# Varying an antibody Fv against an ASCH domain protein

Our target is an ASCH domain-containing protein from Sphingomonadales. The site we are looking at spans several strands, a helix and nearby loops, and mixes hydrophobic side chains with charged ones.

Here is the target: MVALSFKGQFAAPILAGTKRQTVRVQRKRPPRAGEPIQLYVGMRTKHCRKIMPDPICTEVCLIMITVDADHPELIAGITFDNRTHLGNVAIERFAVADGFAASEGTSARRAMGNFWMRHHGAGQFIGHVIRWEPN

And here is our starting binder, an antibody Fv: VH: QLQLQESGPGLVKPSETLTLTCTVSGGSVSDNNYAWVWIRQPPGKGLEWIGHIAHGGNREYNPSLKSRVTVSVDTSKNQFSLKLNSVAATDTALYYCARMVIDFFTQWIDIWGQGTLVTVSS VL: QSALTQPASVSGSPGQSITISCTGTSSEIGGVESVSWYQQHPGKAPELMIYKVSNRPSGVSDRFSGSKSGNTASLTISGLQAEDEADYYCSSRLSFPWEVFGGGTKLTVL

The two are predicted to dock like this:
Amino acid sequence: MVALSFKGQFAAPILAGTKRQTVRVQRKRPPRAGEPIQLYVGMRTKHCRKIMPDPICTEVCLIMITVDADHPELIAGITFDNRTHLGNVAIERFAVADGFAASEGTSARRAMGNFWMRHHGAGQFIGHVIRWEPN
Amino acid sequence: QLQLQESGPGLVKPSETLTLTCTVSGGSVSDNNYAWVWIRQPPGKGLEWIGHIAHGGNREYNPSLKSRVTVSVDTSKNQFSLKLNSVAATDTALYYCARMVIDFFTQWIDIWGQGTLVTVSS
Amino acid sequence: QSALTQPASVSGSPGQSITISCTGTSSEIGGVESVSWYQQHPGKAPELMIYKVSNRPSGVSDRFSGSKSGNTASLTISGLQAEDEADYYCSSRLSFPWEVFGGGTKLTVL
């Protein structure tokens, strides 16, 4: 059973069901649809706590996120399973669902792009998006 | 404001190719937020998804029709089209074009054309 | 190919609430959020009533609600009215990005 760690700011959205997905680097043993997953805050710390009763994983898809420093929104594209290319509205909604917020002058897509640029740099990130059933 | 209008023959002979065209107005067939869909309904029967074409040219088809069906886009005319080869009487149906919203794990049809009846008869 | 099961017909009297079911597998219904419902009056094109299980598009009456439990999605119509008499289809993806329709349900208002 796969366990996933989150920063504390995501506990409330996860409990509320507004955040039901996460993007993770490729794993040797990714979760599978139909299997339970464990969601924690602060894994590997004394303050580790489970966020909700173990939900069933509903989807695991290969994801490619393209970050281009010259793109106005930084995120140039998001592709699932090398087939489904998200349109502009879907990318904005994906960023919101992944825990980023629009603010004055900055879309959720741009906020996600800033985070990705800071932590991963420009280029293509390849990993998995993992989704689970609501509580 | 977006509207979809089917056009094409109302009568097609068995073994021939059915070609239908959908004209998009009030929007663009190149809008990367949508896929463009063909759906049919035999008289008195349910809805059957035929296929769609999405942003980037990706095509998906109903497996039972896949060997006979092609969906294409003409951006210069703001149209998309259905070609169904080797038609038979069982291909007699109302044919709808439609717009499908693609979100990141969900999809739904938000706009339907009015439908055009195609009869396959000798 | 239709993996989604709907009752062939349902009926109700004006003012009642009725529920139309749509049953599939966990990959079609239980584990996904891509359930939609379409209303089709005789001689008319279908119209979107519910998307993403429970969302109503602008202009659809709040008498229409969607939900799911386990592998069954439900469309509920409260305060049944004569104009609700129509065929109703559920839809979900078969595998991303595929779509499939249920067999349809004829609603009769008595």
């Amino acid at each position: 059973m796969v366990a996933l760690s989150f920063k504390g700011q995501f506990a409330a959205p996860i409990l509320a069901g507004t955040k039901r997905q996460t993007v993770r680097v490729q794993r040797k043993r990714p979760p599978r649809a139909g299997e339970p997953i464990q969601l924690y805050v602060g894994m590997r710390t004394k303050h580790c706590r489970k966020i909700m009763p173990d939900p069933i994983c509903t989807e695991v898809c290969l994801i490619m996120i393209t970050v281009d420093a010259d793109h106005p929104e930084l995120i140039a594209g998001i592709t699932f399973d090398n087939r489904t290319h998200l349109g502009n509205v879907a990318i904005e909604r994906f960023a919101v669902a992944d825990g980023f917020a629009a603010s004055e002058g900055t879309s959720a897509r741009r906020a996600m792009g800033n985070f990705w640029m800071r932590h991963h740099g420009a280029g293509q990130f390849i990993g998995h998006v993992i989704r689970w059933e609501p509580n | 404001q977006l509207q979809l209008q089917e056009s094409g023959p109302g009568l097609v002979k068995p073994s021939e190719t059915l070609t239908l065209t959908c004209t998009v107005s009030g929007g663009s067939v190149s809008d990367n937020n949508y896929a463009w869909v063909w759906i049919r309904q035999p008289p008195g029967k349910g809805l059957e998804w035929i296929g769609h074409i999405a942003h980037g040219g990706n095509r998906e088809y109903n497996p039972s029709l896949k060997s006979r069906v092609t969906v294409s886009v003409d951006t210069s005319k703001n149209q998309f089209s259905l070609k169904l080869n080797s038609v038979a009487a069982t291909d007699t149906a109302l044919y709808y074009c439609a717009r499908m919203v693609i979100d990141f794990f969900t999809q739904w049809i938000d706009i339907w054309g009015q439908g055009t009846l195609v009869t396959v008869s000798s | 190919q239709s993996a989604l099961t709907q009752p062939a017909s349902v009926s109700g009297s004006p003012g009642q609430s009725i529920t139309i079911s749509c049953t599939g597998t966990s990959s079609e219904i239980g584990g996904v959020e891509s359930v939609s419902w379409y209303q089709q009056h005789p001689g008319k094109a279908p119209e979107l009533m519910i998307y993403k299980v429970s969302n109503r598009p602008s202009g659809v009456s709040d008498r229409f609600s969607g939900s799911k439990s386990g592998n069954t999605a439900s469309l509920t119509i409260s305060g049944l009215q004569a104009e609700d008499e129509a065929d109703y289809y559920c839809s979900s993806r078969l595998s991303f990005p595929w779509e499939v329709f249920g067999g349809g349900t004829k609603l009769t208002v008595l």

Every structure here is a computed model, and every binding outcome is a prediction rather than a measurement. Binder residues are marked VH or VL and numbered sequentially along each chain.

At the start, VH Phe104 and Phe105 lie against the patch around target Phe80. Around them, the binder's asparagines hydrogen-bond to target backbone, and its charged side chains form salt bridges. We compare each design with the running best, beginning with this one.

## VL Val32→Gly

If you make VL Val32→Gly in this binder, predicted binding goes up. The valine, in CDR-L1, has no steady contact with the target, and the glycine only grazes target Glu59. Meanwhile, VL Phe96 loses its packing against target Phe80. These contacts don't explain the gain, though glycine may let the loop settle more comfortably. We carry the change forward.

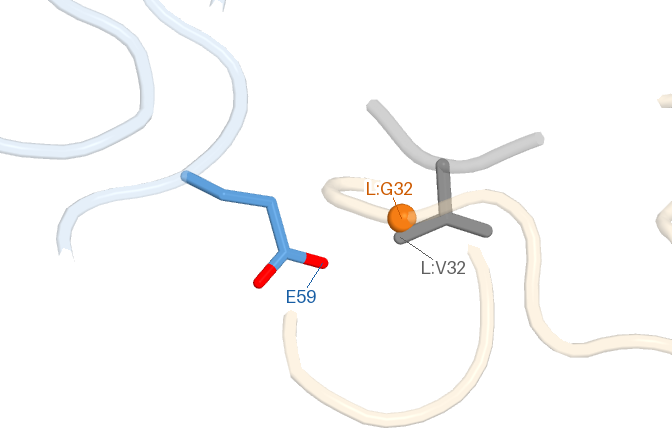
VL Val32→Gly beside target Glu59, with the old side chain in gray, the new residue in orange and the target's residues in blue. Here and below, any dashes link polar atoms that lie close in one sampled model; the text counts only contacts that most of the models share.

## VL Gly31→Tyr and VL Trp98→Ile

If we add VL Gly31→Tyr and VL Trp98→Ile, the binder is expected to bind more strongly. In CDR-L1, the glycine only brushes target Thr58 and Glu59, whereas the tyrosine rests against target Gly34 and Thr58. In CDR-L3, a tryptophan with no steady contact becomes an isoleucine that just reaches target Arg83. VH Phe104 also picks up target Arg131. The tyrosine's broad ring plausibly helps, but we cannot divide the credit. Both changes join the running best.

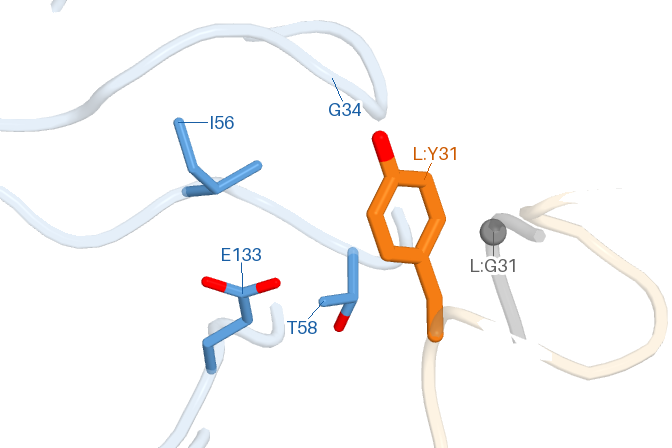
VL Gly31→Tyr with target Gly34, Ile56, Thr58 and Glu133.

## VH Gly56→Asp and VH Asp103→Arg

We set VH Gly56→Asp with VH Asp103→Arg against the running best, and predicted binding is far inferior. The design has no reliable placement on the target, so we reason from the old contacts. VH Asp103, in CDR-H3, forms a salt bridge with target Arg93, and arginine would turn that attraction into repulsion. The other change puts a charge in CDR-H2, where glycine skims target His85. Either could hurt, and we keep neither.

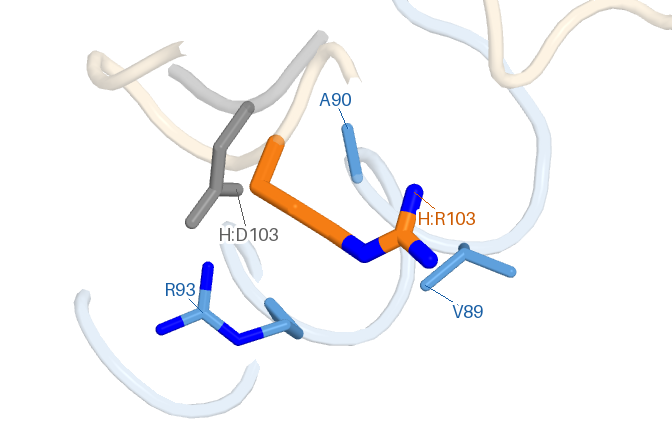
VH Asp103→Arg laid onto the earlier design's pose, near target Val89, Ala90 and Arg93.

## VH Asn33→Val and VH Glu60→Tyr

Next, VH Asn33→Val with VH Glu60→Tyr. Predicted verdict: a large loss. In CDR-H1, the asparagine hydrogen-bonds to the backbone of target Asn88 and Val89, which a valine side chain cannot do. In CDR-H2, the glutamate pairs with target Arg83, and tyrosine lacks the charge for that. No trustworthy complex emerges, perhaps because both polar anchors go at once. The running best stands.

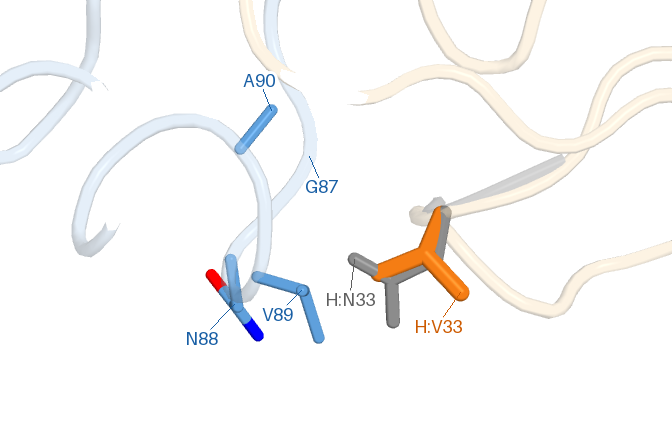
VH Asn33→Val overlaid on the earlier design's pose, with target Gly87, Asn88, Val89 and Ala90.

## VH Phe104→Asp

Swapping in VH Phe104→Asp is predicted to leave a far weaker binder. This CDR-H3 ring nestles among target Phe80, Leu86, Phe94 and Ala97, and against target Arg93 and Arg131. The new contacts are too uncertain to read, but burying a carboxylate in such an oily spot is probably costly, even with arginines nearby. We drop the change.

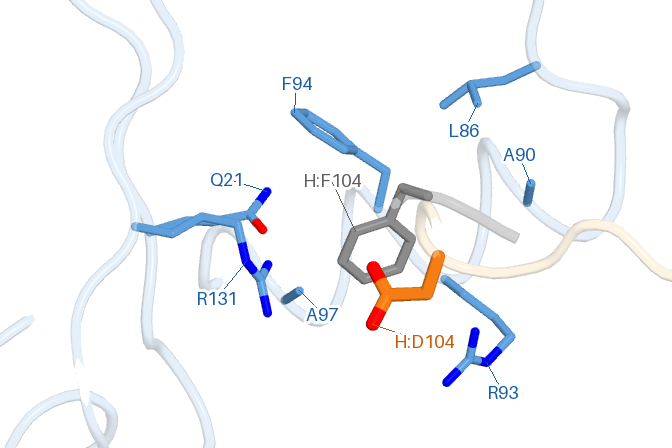
VH Phe104→Asp placed on the earlier design's pose, among target residues including Leu86, Arg93, Phe94 and Ala97.

## VL Glu33→Tyr

If you make VL Glu33→Tyr, computed binding goes down sharply. In the running best, this CDR-L1 glutamate forms a salt bridge with target Arg20. Tyrosine is neutral and bulkier, and the design finds no convincing pose. The lost charge pair is a likely cause, and the glutamate stays.

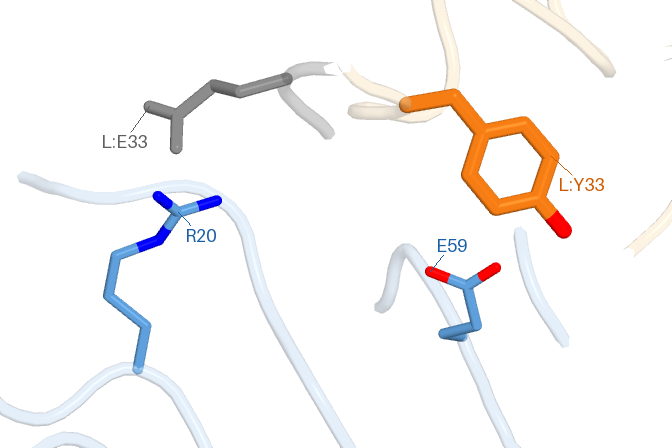
VL Glu33→Tyr laid onto the earlier design's pose, beside target Arg20 and Glu59.

## VH Gly56→Ala and VL Pro97→Leu

With VH Gly56→Ala and VL Pro97→Leu, the binder is expected to bind less strongly. The alanine loses glycine's faint touch on target His85. In CDR-L3, the leucine packs against target Thr84, where proline only brushes that residue and target Arg83. Elsewhere, VH Asn32 gains a backbone hydrogen bond with target Gly87, and target Arg131 trades its packing with VH Phe104 for a salt bridge with VL Glu33. So contacts are gained as well as lost, and they don't readily explain the decline. We keep neither change.

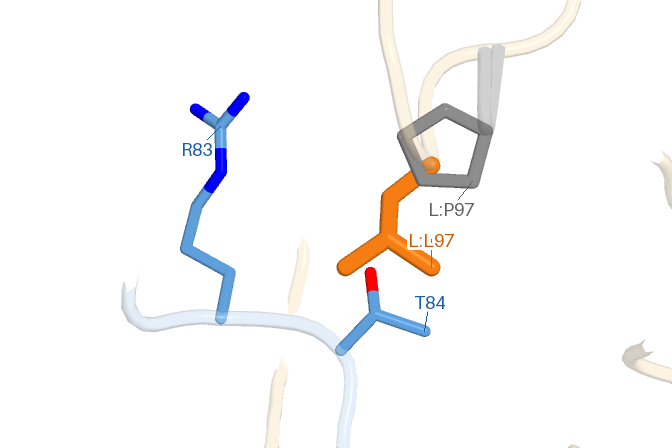
VL Pro97→Leu with target Arg83 and Thr84.

## VL Ile98→Val

The VL Ile98→Val design is set against the running best, and its predicted binding is about the same. Both branched side chains only graze target Arg83, so one carbon more or less seems to matter little here. We stay with isoleucine.

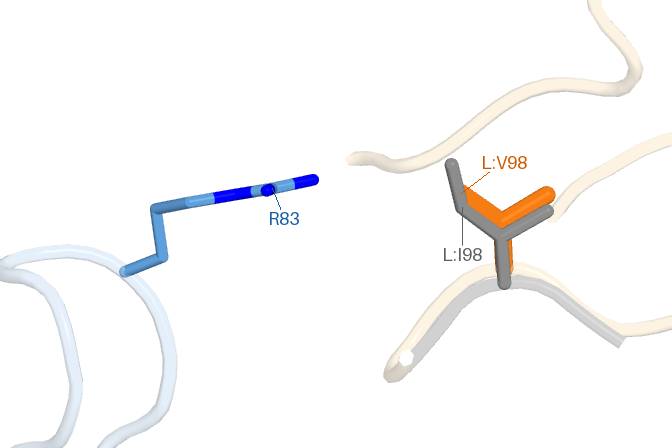
VL Ile98→Val next to target Arg83.

## VL Tyr31→Ser and VL Glu33→Tyr

Now VL Tyr31→Ser with VL Glu33→Tyr. Computed verdict: a large loss. Serine gives up the ring's packing against target Gly34 and Thr58, keeping only a light touch on the latter. The new tyrosine finds no steady partner to replace the salt bridge with target Arg20, and VH Asn58 stops packing against target Arg83. Since VL Glu33→Tyr does badly alone, we cannot tell what the serine costs. Both changes are set aside.

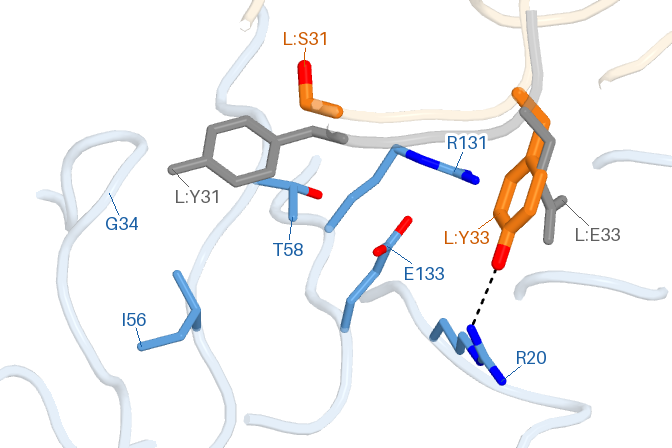
VL Tyr31→Ser and VL Glu33→Tyr, with target residues including Arg20, Gly34 and Thr58.

## VH Gly56→Asn and VH Phe104→Val

Swapping in VH Gly56→Asn and VH Phe104→Val is predicted to give a far stronger binder. Where glycine hardly meets target His85, asparagine both packs against it and hydrogen-bonds to it. Valine reaches less of the target than phenylalanine does, but keeps hydrophobic contact with target Phe80 and Phe94.

The surroundings shift too. VH Arg59 gains a backbone hydrogen bond to target Arg83, while VH Asn58 loses its packing there. VL Arg93 settles against target Glu59, and VL Glu33 comes near the like charge of target Glu133. The new hydrogen bonds are an appealing explanation, but neither change is tested alone. Together they make the new running best.

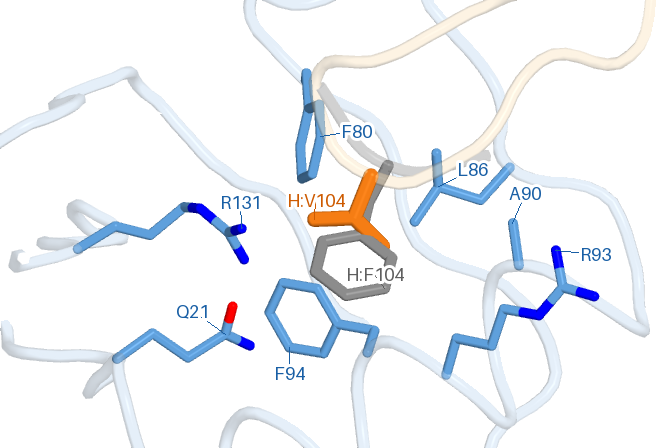
VH Phe104→Val among target residues including Phe80, Leu86, Arg93 and Phe94.

## VL Arg93→Leu

If you make VL Arg93→Leu, predicted binding falls steeply. This CDR-L3 arginine lies against target Glu59 and forms a salt bridge with it, while leucine makes no lasting contact. VH Val104 gains packing against target Arg93, but the hydrogen bond between VH Arg59 and target Arg83 disappears. The position appears to need arginine's charge and reach, and we retain it.

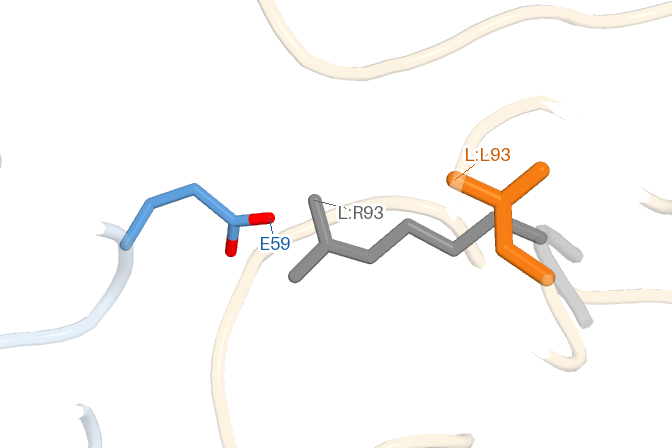
VL Arg93→Leu beside target Glu59.

## VL Tyr31→Ala and VL Arg93→Ser

If we introduce VL Tyr31→Ala and VL Arg93→Ser, the binder is expected to bind much less strongly. The tyrosine by now covers target Ala33, Gly34 and Thr58, whereas alanine just brushes the threonine. Serine, like leucine, loses the bridge to target Glu59, and the VH Arg59 hydrogen bond goes again. New contacts from VH Asn58 to target His85, and from VH Val104 to target Ala90 and Arg93, apparently cannot compensate. The missing arginine may be explanation enough. We keep neither change.

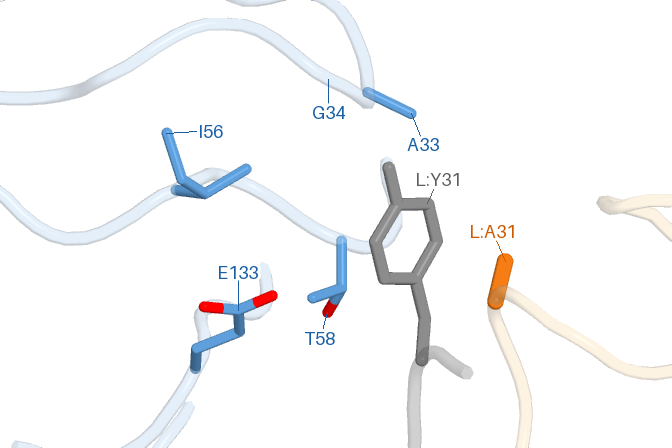
VL Tyr31→Ala with target Ala33, Gly34, Ile56, Thr58 and Glu133.

## VH Asn33→Ile and VL Tyr31→Trp

Set against the running best, the design with VH Asn33→Ile and VL Tyr31→Trp has far inferior modelled binding. It cannot be placed with confidence. Isoleucine, like valine earlier, has no amide to offer the backbone of target Asn88 and Val89. Tryptophan might also fit poorly where tyrosine meets target Ala33, Gly34 and Thr58, but we cannot separate the effects. The running best is unchanged.

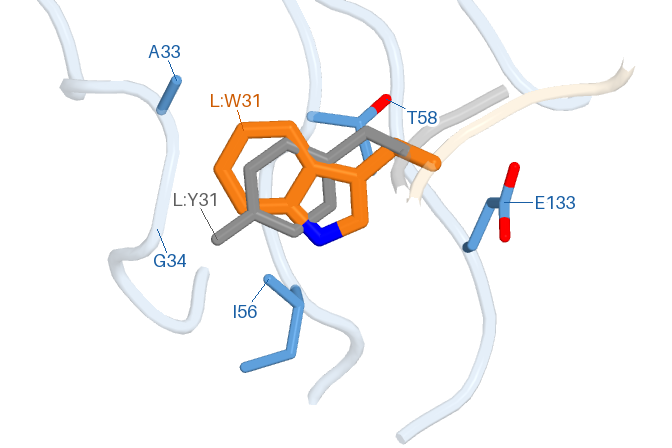
VL Tyr31→Trp near target Ala33, Gly34, Ile56, Thr58 and Glu133.

## VH Asn56→Gln and VH Asp103→Val

Now VH Asn56→Gln with VH Asp103→Val. Predicted verdict: a large loss. With no dependable pose, we can only infer why. Glutamine's extra carbon may misalign the amide that bonds to target His85. Valine, like arginine earlier, removes the negative charge facing target Arg93. Neither change is kept.

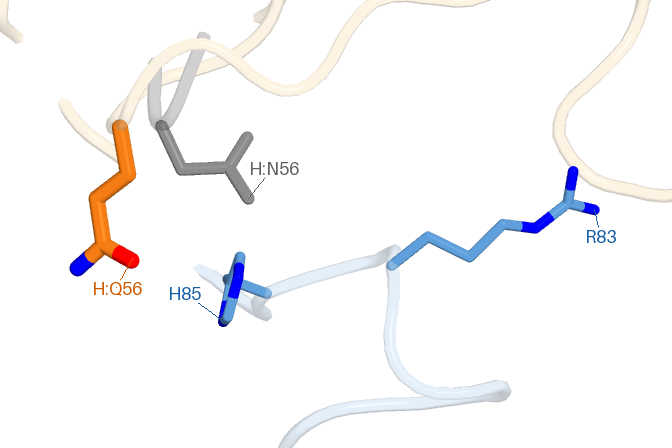
VH Asn56→Gln with target Arg83 and His85.

## What this target wants from a binder

The best design overall combines VL Gly31→Tyr, Val32→Gly and Trp98→Ile with VH Gly56→Asn and Phe104→Val. Its interface is modelled with confidence, and its predicted binding is far better than the start's.

Here is its sequence: VH: QLQLQESGPGLVKPSETLTLTCTVSGGSVSDNNYAWVWIRQPPGKGLEWIGHIAHNGNREYNPSLKSRVTVSVDTSKNQFSLKLNSVAATDTALYYCARMVIDVFTQWIDIWGQGTLVTVSS VL: QSALTQPASVSGSPGQSITISCTGTSSEIGYGESVSWYQQHPGKAPELMIYKVSNRPSGVSDRFSGSKSGNTASLTISGLQAEDEADYYCSSRLSFPIEVFGGGTKLTVL

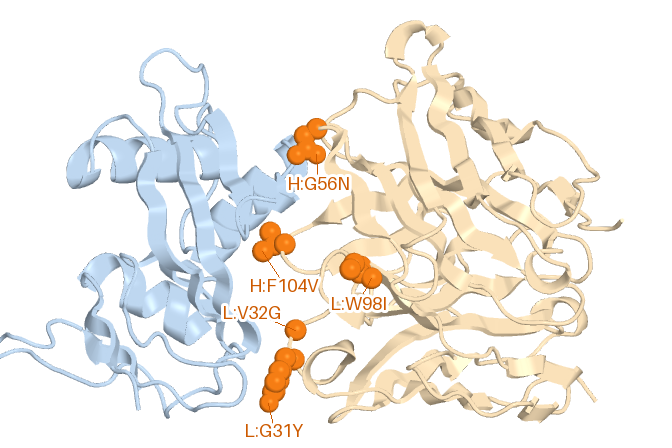
The whole final complex, with the target in pale blue, the binder in pale orange and the side chains that differ from the start as orange spheres.

The predictions favor a hydrophobic center, with VH Val104 against target Phe80 and Phe94, and VH Phe105 against target Cys61, Phe80 and Val129. Around it they favor complementary charges, most clearly VL Glu33 facing target Arg20 and VL Arg93 facing target Glu59. Paired changes suggest the same for VH Asp103 with target Arg93 and VH Glu60 with target Arg83.

They also favor glycine at VL 32 and, on the evidence of paired changes, tyrosine at VL 31 and hydrogen-bonding asparagines at VH 33 and 56. VL 98 takes isoleucine or valine about equally well. What the predictions advise against is putting an acid in the hydrophobic center, replacing the amide at VH 33 with an oily side chain, or removing the charge from a salt bridge.